Side-chain chemistry at the interface of a minibinder and bacterial Thioesterase-3

A binder for this site on bacterial Thioesterase-3 faces a mixed chemical problem. Leucine and methionine side chains offer nonpolar surface, but they lie among charged residues and exposed backbone groups, which are costly to remove from water unless they find new partners. The designs below explore this surface with a 94-residue helical minibinder. Every structure, and every gain, loss or absence of change, is an estimate from computation and has not been measured.

The target sequence is: MDYLTEIKVRGYHADFYGHVNNARYLEFFEEDRWAQLESKIDLEQWARSGRVFLVVNINVNYRKAVGVGEHLLVSTVLEKVGNKSAVLRQEIVLKQSREVVADALVTFVVRDASGRAMVMEGELLADLGKIGMAADGS

The starting binder is: NKLKNFKFDDLKKFPGLQKILKILKDLDEISDEEEKELKKAADKLFAEIEKELGVKFTEEEKDKIYKRFRNGAKDKSNIKFGLIQLYNILQEKQ

Modelled complex:
């Protein structure tokens, strides 16, 4: 798997205990979501048509504490697609060992120029499919 | 050429896909008989696309796409994933 997002953990990421603060993991997840969208979807065209990608819920599991100087890789796949919302599965792993340090389910909608959530079909569904899909039955 | 101009929404024109979607619409679980009908519809779909677009699916590709649609009985996201997978495979053949 080719990763789009690598984070070197710096001192300002760490909390009082010398480990990455939980809120920082949310920022790392967000970095990769934008990297996926920017590299795979014509976001300038989306902006011209008034489409807006909006996160509405994040469920995070923090699995392993990470210290300053570690390198993290972030991944994103499409986990589920509903009628007007979809779910991304995101993982953060240690670059060297590939151990999972955090994972998340991120629920999002895409709003059109009228401000309404779009049905996940047609050209929108084709665009979202460029992100990649979770394995079927893993 | 027809593959170059093929759009995602063009998938709906194939009778085999229409039948797959009809079979899966109201199911929560798939019986052995429904699975036979679904497989027949999927094989029809692959043949229709091969004829219309001048492409050839490998058996591995057909199995991947079919499994996505079959899993759509339990989880309707897999119907949309089947469409995505089918379309992406076709785009890779350009």
């Amino acid at each position: 798997m080719d990763y789009l997002t690598e984070i070197k953990v710096r001192g300002y990421h760490a909390d009082f205990y010398g480990h990455v603060n939980n809120a920082r993991y949310l920022e790392f997840f967000e970095e990769d979501r934008w990297a996926q969208l920017e590299s795979k979807i014509d976001l300038e065209q989306w902006a011209r048509s008034g489409r807006v990608f909006l996160v509405v819920n994040i469920n995070v599991n923090y699995r392993k504490a990470v210290g300053v100087g570690e390198h993290l890789l972030v991944s994103t796949v499409l986990e589920k697609v509903g009628n007007k919302s979809a779910v991304l599965r995101q993982e953060i792993v240690l670059k060297q060992s590939r151990e999972v340090v955090a994972d998340a389910l991120v629920t999002f909608v895409v709003r059109d120029a009228s401000g309404r959530a779009m049905v996940m079909e047609g050209e929108l569904l084709a665009d979202l499919g460029k992100i990649g899909m979770a394995a079927d039955g893993s | 050429n027809k593959l170059k101009n093929f759009k995602f929404d063009d998938l709906k024109k194939f009778p085999g896909l229409q039948k797959i979607l009809k079979i899966l619409k109201d199911l929560d679980e798939i019986s052995d008989e429904e699975e036979k009908e679904l497989k027949k519809a999927a094989d029809k779909l692959f043949a229709e696309i091969e004829k219309e677009l001048g492409v050839k699916f490998t058996e591995e590709e057909k199995d991947k796409i079919y499994k996505r649609f079959r899993n759509g009985a339990k989880d309707k996201s897999n119907i949309k994933f089947g469409l995505i997978q089918l379309y992406n495979i076709l785009q890779e053949k350009q």

Each design is compared with the reference, the best binder up to that point. Target residues are always labelled as such, and all others belong to the binder. At the start, the fifth helix lies against a target strand and helix, the first helix also meets that target helix, and the fourth reaches a loop near the target's C-terminus.

The N78K design is predicted to bind better and becomes the reference. N78, in the fifth helix, has no persistent contact, while the lysine grazes target E79 and K80. Elsewhere, R68 comes to rest on target M133, N88 hydrogen-bonds to the backbone of target G129, and the bond from S77 to target V81 now joins the two backbones. Positive charge near the glutamate may help, as may these adjustments.

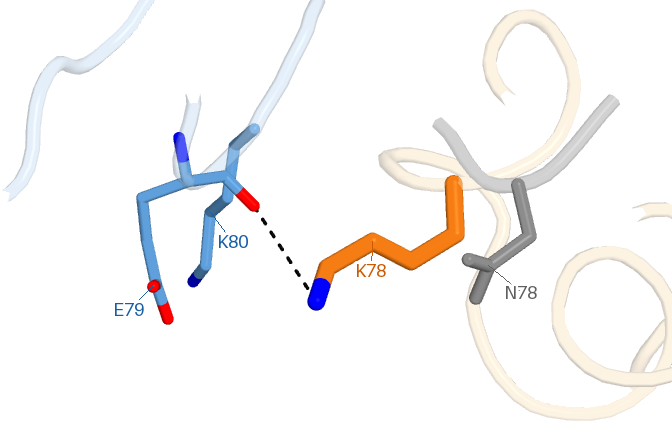
N78K beside target E79 and K80, with the old side chain gray, the new one orange and target residues blue. These views use one predicted model apiece and draw its polar contacts as dashes; the text follows the consensus of the predictions, so the two can differ.

With R68F, predicted affinity is much lower. The arginine, in the fourth helix, lies against target M133 and D136 and hydrogen-bonds to the backbone of target A134. Phenylalanine cannot donate that bond and only brushes target M133 and A134; the N88 bond also disappears. This loop seems to suit a long, flexible donor.

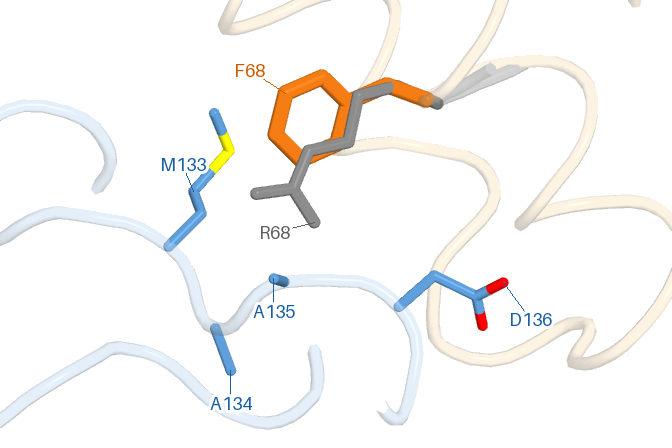
R68F with target M133, A134, A135 and D136.

K80T+F81Y is computed to be strongly unfavorable, and no reliable complex emerges. In the reference, K80 rests on target V81 and L125 and bonds to the backbones of target G82 and M120, while F81 covers target L78 through V81 and M133. Threonine is probably too short to replace the lysine, and tyrosine brings a hydroxyl to a largely nonpolar patch, but their effects cannot be separated.

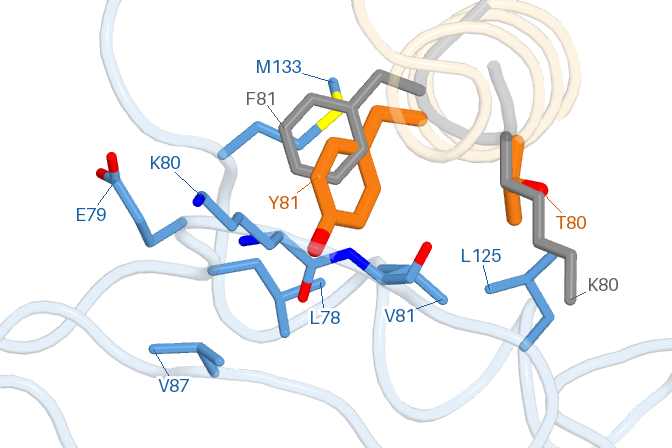
K80T+F81Y laid onto the earlier design's pose, with target L78, V81, L125 and M133.

I84R+Q85I is predicted to bind far worse, with no dependable placement on the target. In the reference, I84 fits against target L125, G129 and M133, and Q85 also meets that methionine. Burying a charge in place of isoleucine is a plausible cause, although the second mutation may contribute.

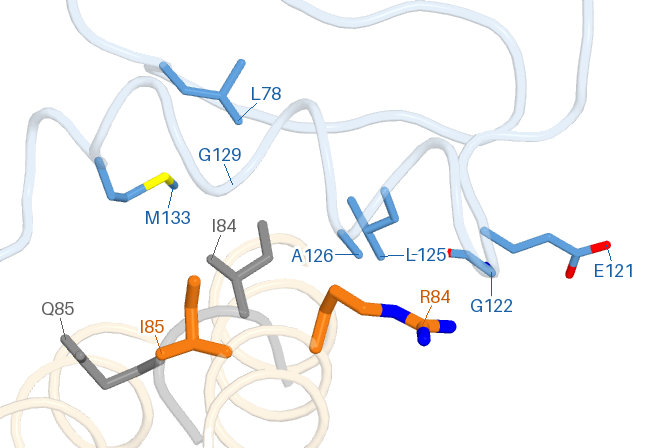
I84R+Q85I with target L125, G129 and M133.

For R68H, the modelled interaction gets weaker. Histidine barely reaches target M133 and D136, and both the bond to target A134 and the S77 backbone bond are lost. Although polar, the ring apparently lacks the reach of arginine.

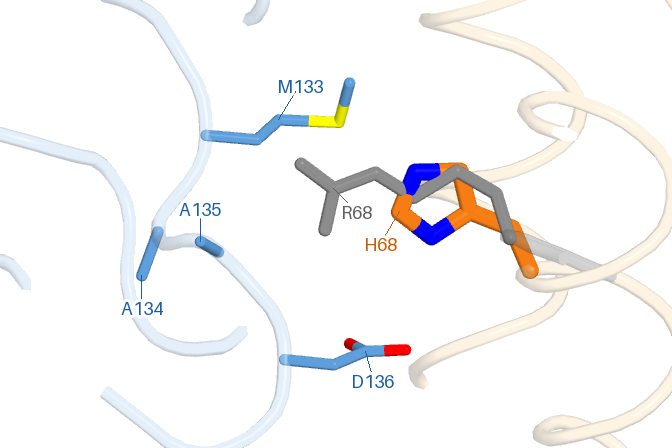
R68H with target M133, A134 and D136.

K67R+F81L raises predicted affinity, and both mutations pass into the reference. K67 only skims target D136, whereas arginine lies against it and forms a salt bridge. Leucine keeps the contacts of F81 with target L78 and M133 and gives up the rest. Salt bridges also appear from D75 to target K80 and from K78 to target E79. Better charge pairing may explain the gain, though neither mutation is tested alone.

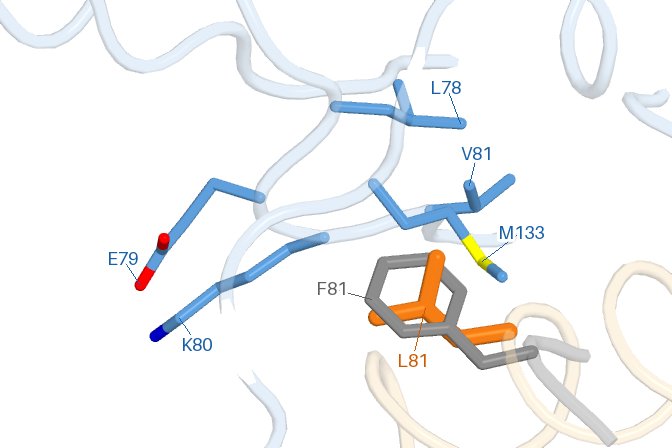
F81L with target L78, E79, K80, V81 and M133.

The F8Y+L83K design is predicted to bind worse. In the first helix, tyrosine covers target G122, L125 and A126 just as phenylalanine does, while lysine loses the light touch of L83 on target L125. R67 gains a hydrogen bond to target S138, evidently without compensating. Both mutations add polarity near a nonpolar patch, which may be the cost.

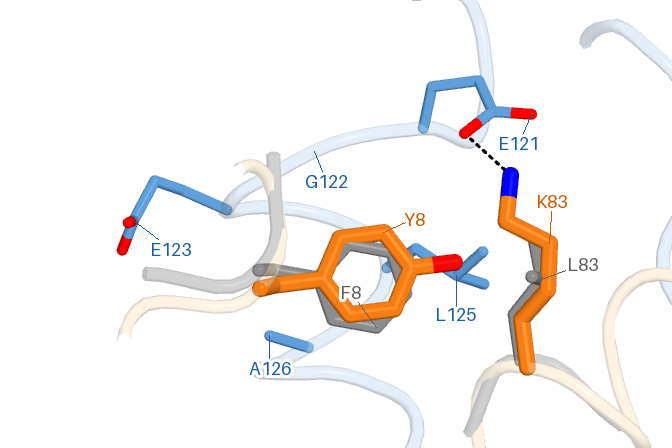
F8Y+L83K with target G122, L125 and A126.

With F8I+S77E, the modelled interaction gets stronger, and this pair is carried forward. Isoleucine retains the contacts of F8, and nearby D9 gains a bond to the backbone of target G122 while K12 pairs with target E121. E77 keeps the backbone bond of serine and extends its packing from target K80 to target V81 and G82, although K78 eases off that lysine. The smaller residue at position 8 may let the first helix settle better, but the credit cannot be divided.

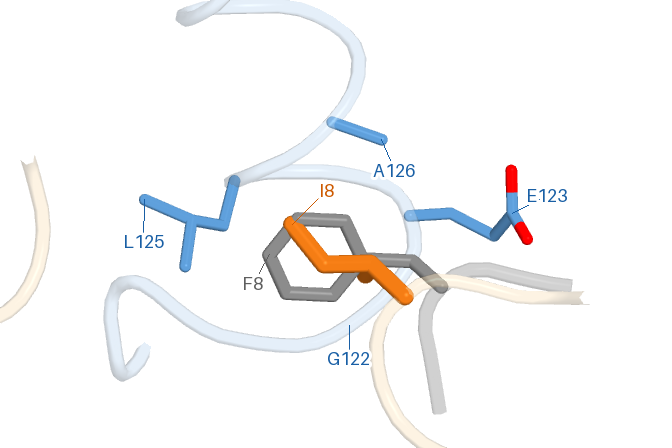
F8I with target G122, L125 and A126.

D75E leaves predicted affinity about the same and is not kept. Either acid in this binder loop forms a salt bridge with target K80, so chain length seems unimportant. An additional bridge from E77 to the same lysine brings no evident benefit.

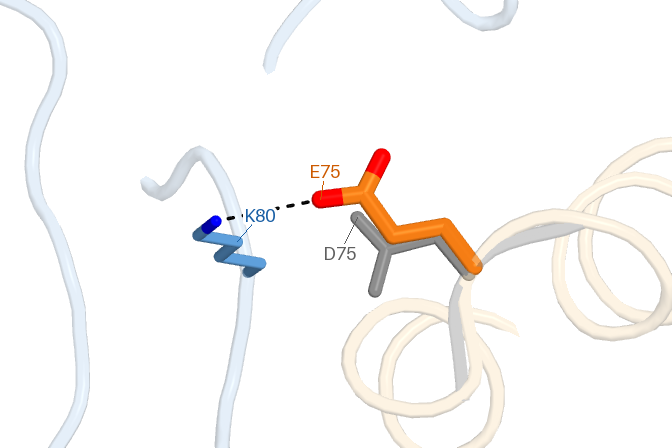
D75E with target K80.

N71S+Y87S is computed to be unfavorable. N71, in the fourth helix, bonds to the backbone of target D136, and Y87, in the fifth, leans on target A126. Neither serine holds a contact, presumably because both are too short, and either loss could matter.

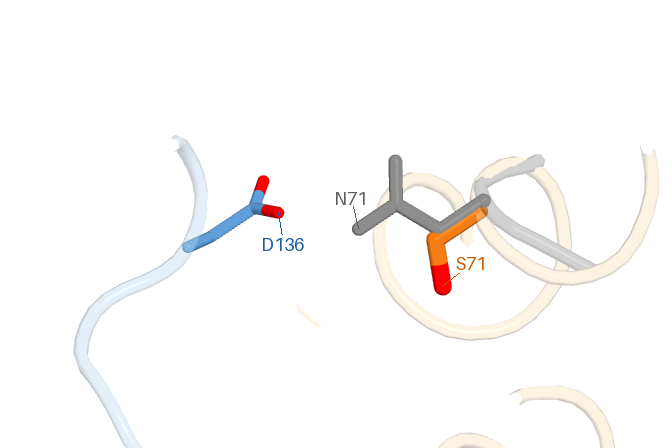
N71S with target D136.

For R68Y+K80Y, predicted affinity falls steeply and the binder has no trustworthy pose. The mutations remove the side chains that bond to the backbones of target A134, G82 and M120. Rigid rings probably cannot thread to these positions as arginine and lysine do.

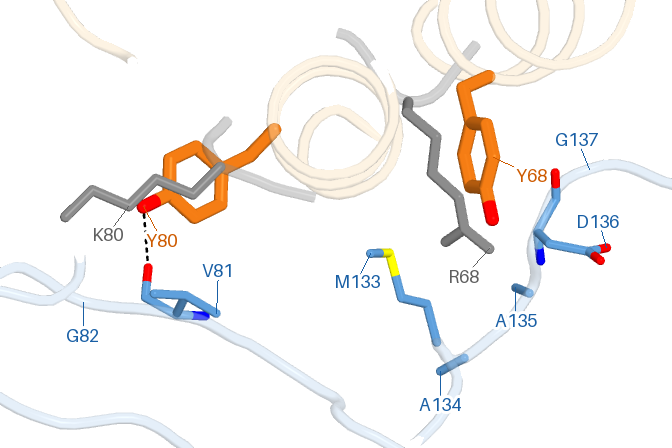
R68Y+K80Y with target V81, G82, M133, A134 and D136.

K12N+E77M makes little difference to predicted binding, so the reference stands. Asparagine drops the salt bridge to target E121, while methionine reproduces the packing and backbone bond of E77. Unless the two effects cancel, neither that bridge nor the charge at position 77 appears essential.

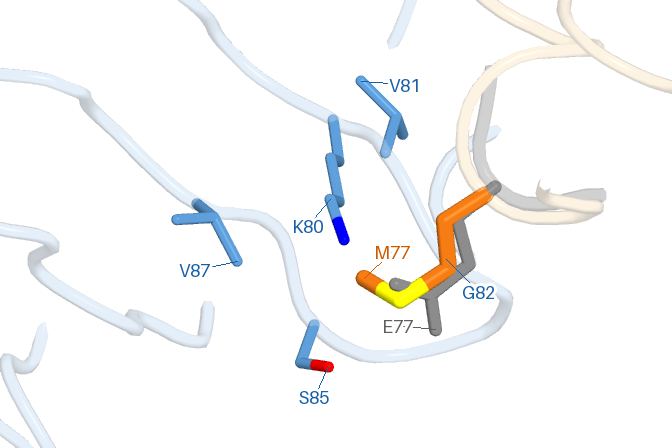
E77M with target K80, V81 and G82.

R68Y+K80F is predicted to bind much worse, and its placement is unresolved. The same anchoring side chains are removed, and phenylalanine at position 80 offers no donor at all. Nonpolar bulk does not appear to replace them, although the change at position 68 could account for much of the loss.

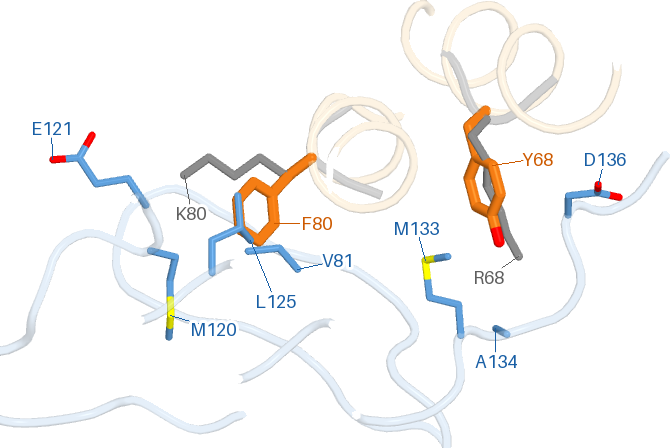
R68Y+K80F laid onto the earlier design's pose, with target V81, M120, L125, A134 and D136.

I8L is computed to be roughly neutral and is not adopted. Leucine still lies on target L125 and A126 but leaves target G122, suggesting that this patch accepts either aliphatic shape.

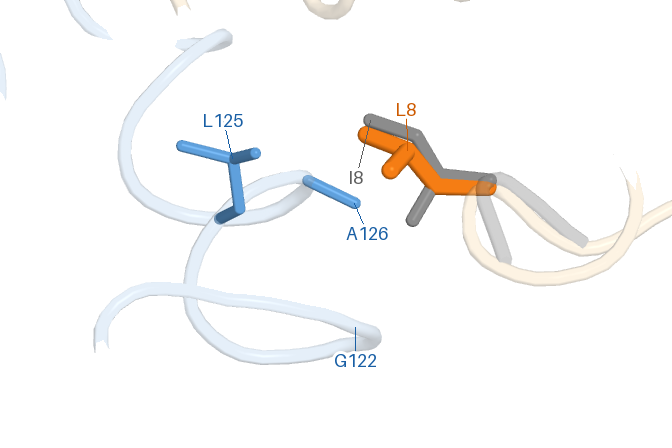
I8L with target G122, L125 and A126.

With L83F, the modelled interaction is essentially unchanged, and leucine stays. L83 sits against target L125 in the current reference, whereas the ring only glances off it; E77 meanwhile bridges to target K80. This position seems to tolerate a larger nonpolar group without profiting from it.

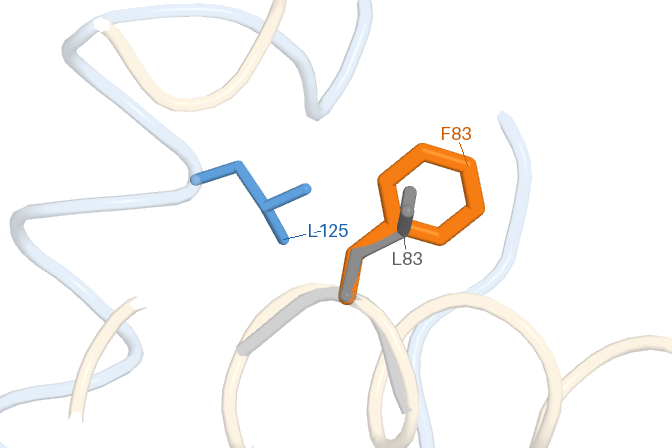
L83F with target L125.

L81A lowers predicted affinity. Leucine fills the space against target L78 and M133, but alanine scarcely touches the methionine and misses the leucine, and a new bridge from E77 to target K80 does not make up for this. Since the mutation stands alone, it is direct evidence that the model favors more than a methyl group here.

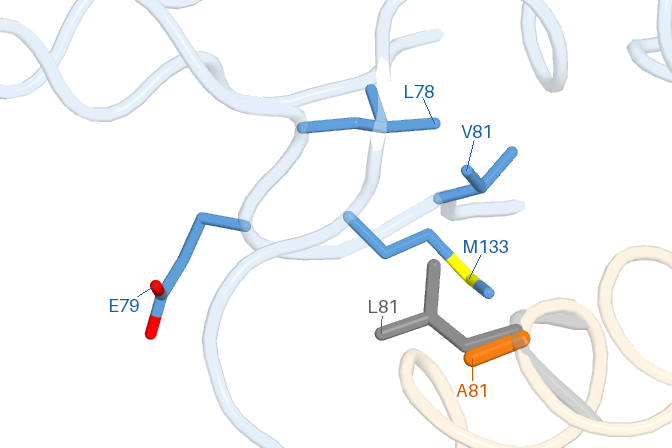
L81A with target L78, E79, V81 and M133.

The Q85Y+Y87V design is computed to be highly unfavorable. Tyrosine at position 85 keeps the contact with target M133, but valine loses that of Y87 with target A126. The first helix also suffers: I8 and D9 let go of target G122, and K12 of target E121. Y87 may help to seat that helix, though the changes are not isolated.

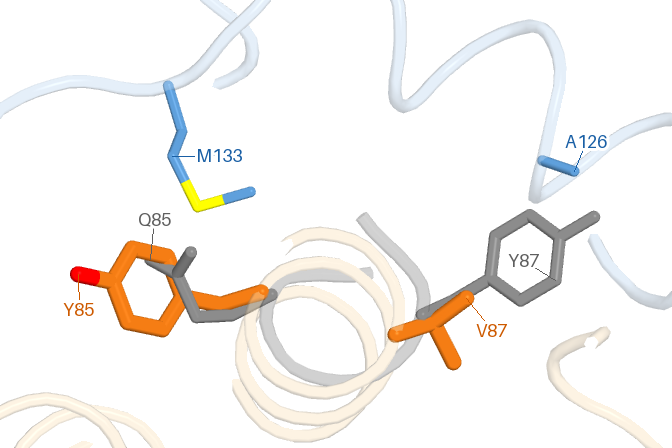
Q85Y+Y87V with target A126 and M133.

K7Y+K78P is predicted to bind far worse. Position 7, in a loop, has no lasting contact before or after, and proline loses the faint contacts of K78 with target E79 and K80. The backbone bonds made by D9 and N71 vanish and E77 slips off target K80, although the binder's K80 gains contacts with target N83 and M120. Proline lacks an amide hydrogen and may distort the fifth helix, but the tyrosine cannot be excluded as a cause.

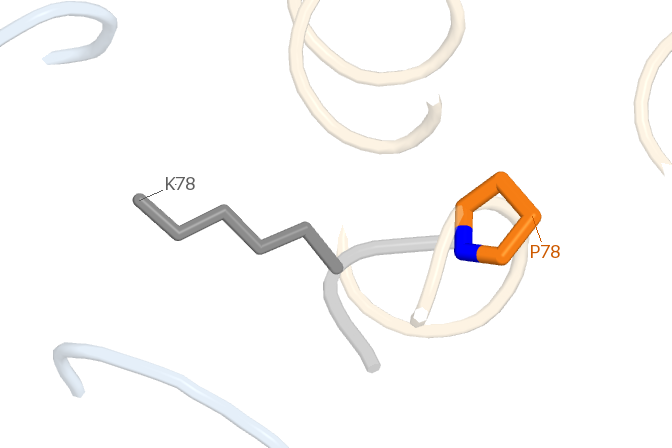
K78P, with the old binder laid onto the new pose and no target residue close enough to be drawn.

The best design overall is therefore F8I+K67R+S77E+N78K+F81L, which has a confidently modelled interface and is predicted to bind far better than the starting binder.

Its sequence is: NKLKNFKIDDLKKFPGLQKILKILKDLDEISDEEEKELKKAADKLFAEIEKELGVKFTEEEKDKIYRRFRNGAKDKEKIKLGLIQLYNILQEKQ

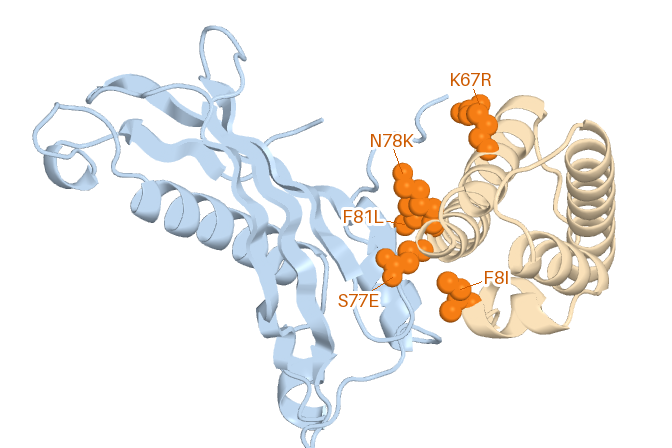
The final complex, with the target pale blue, the binder pale orange and side chains that differ from the start as orange spheres.

The predictions favor a nonpolar center held by long hydrogen-bond donors. Binder positions 81 and 84 cover target L78, L125 and M133, with leucine and isoleucine respectively, while isoleucine or leucine at position 8 and tyrosine at 87 meet the target helix around A126. R68, reaching the backbone of target A134, is the best-supported anchor. K80, reaching target G82 and M120, appears to be another, although it is only ever changed alongside a second residue, as are positions 84 and 87.

Around this center, the models favor lysine at 78 near target E79 and, less certainly, arginine at 67 and asparagine at 71 beside target D136. Position 75 accepts either acid, 77 glutamate or methionine, and 83 leucine or phenylalanine. The predictions argue against rings at 68 and alanine at 81 and, on the weaker evidence of paired mutations, against short or aromatic residues at 80, positive charge at 83 or 84, small side chains at 87 and proline at 78.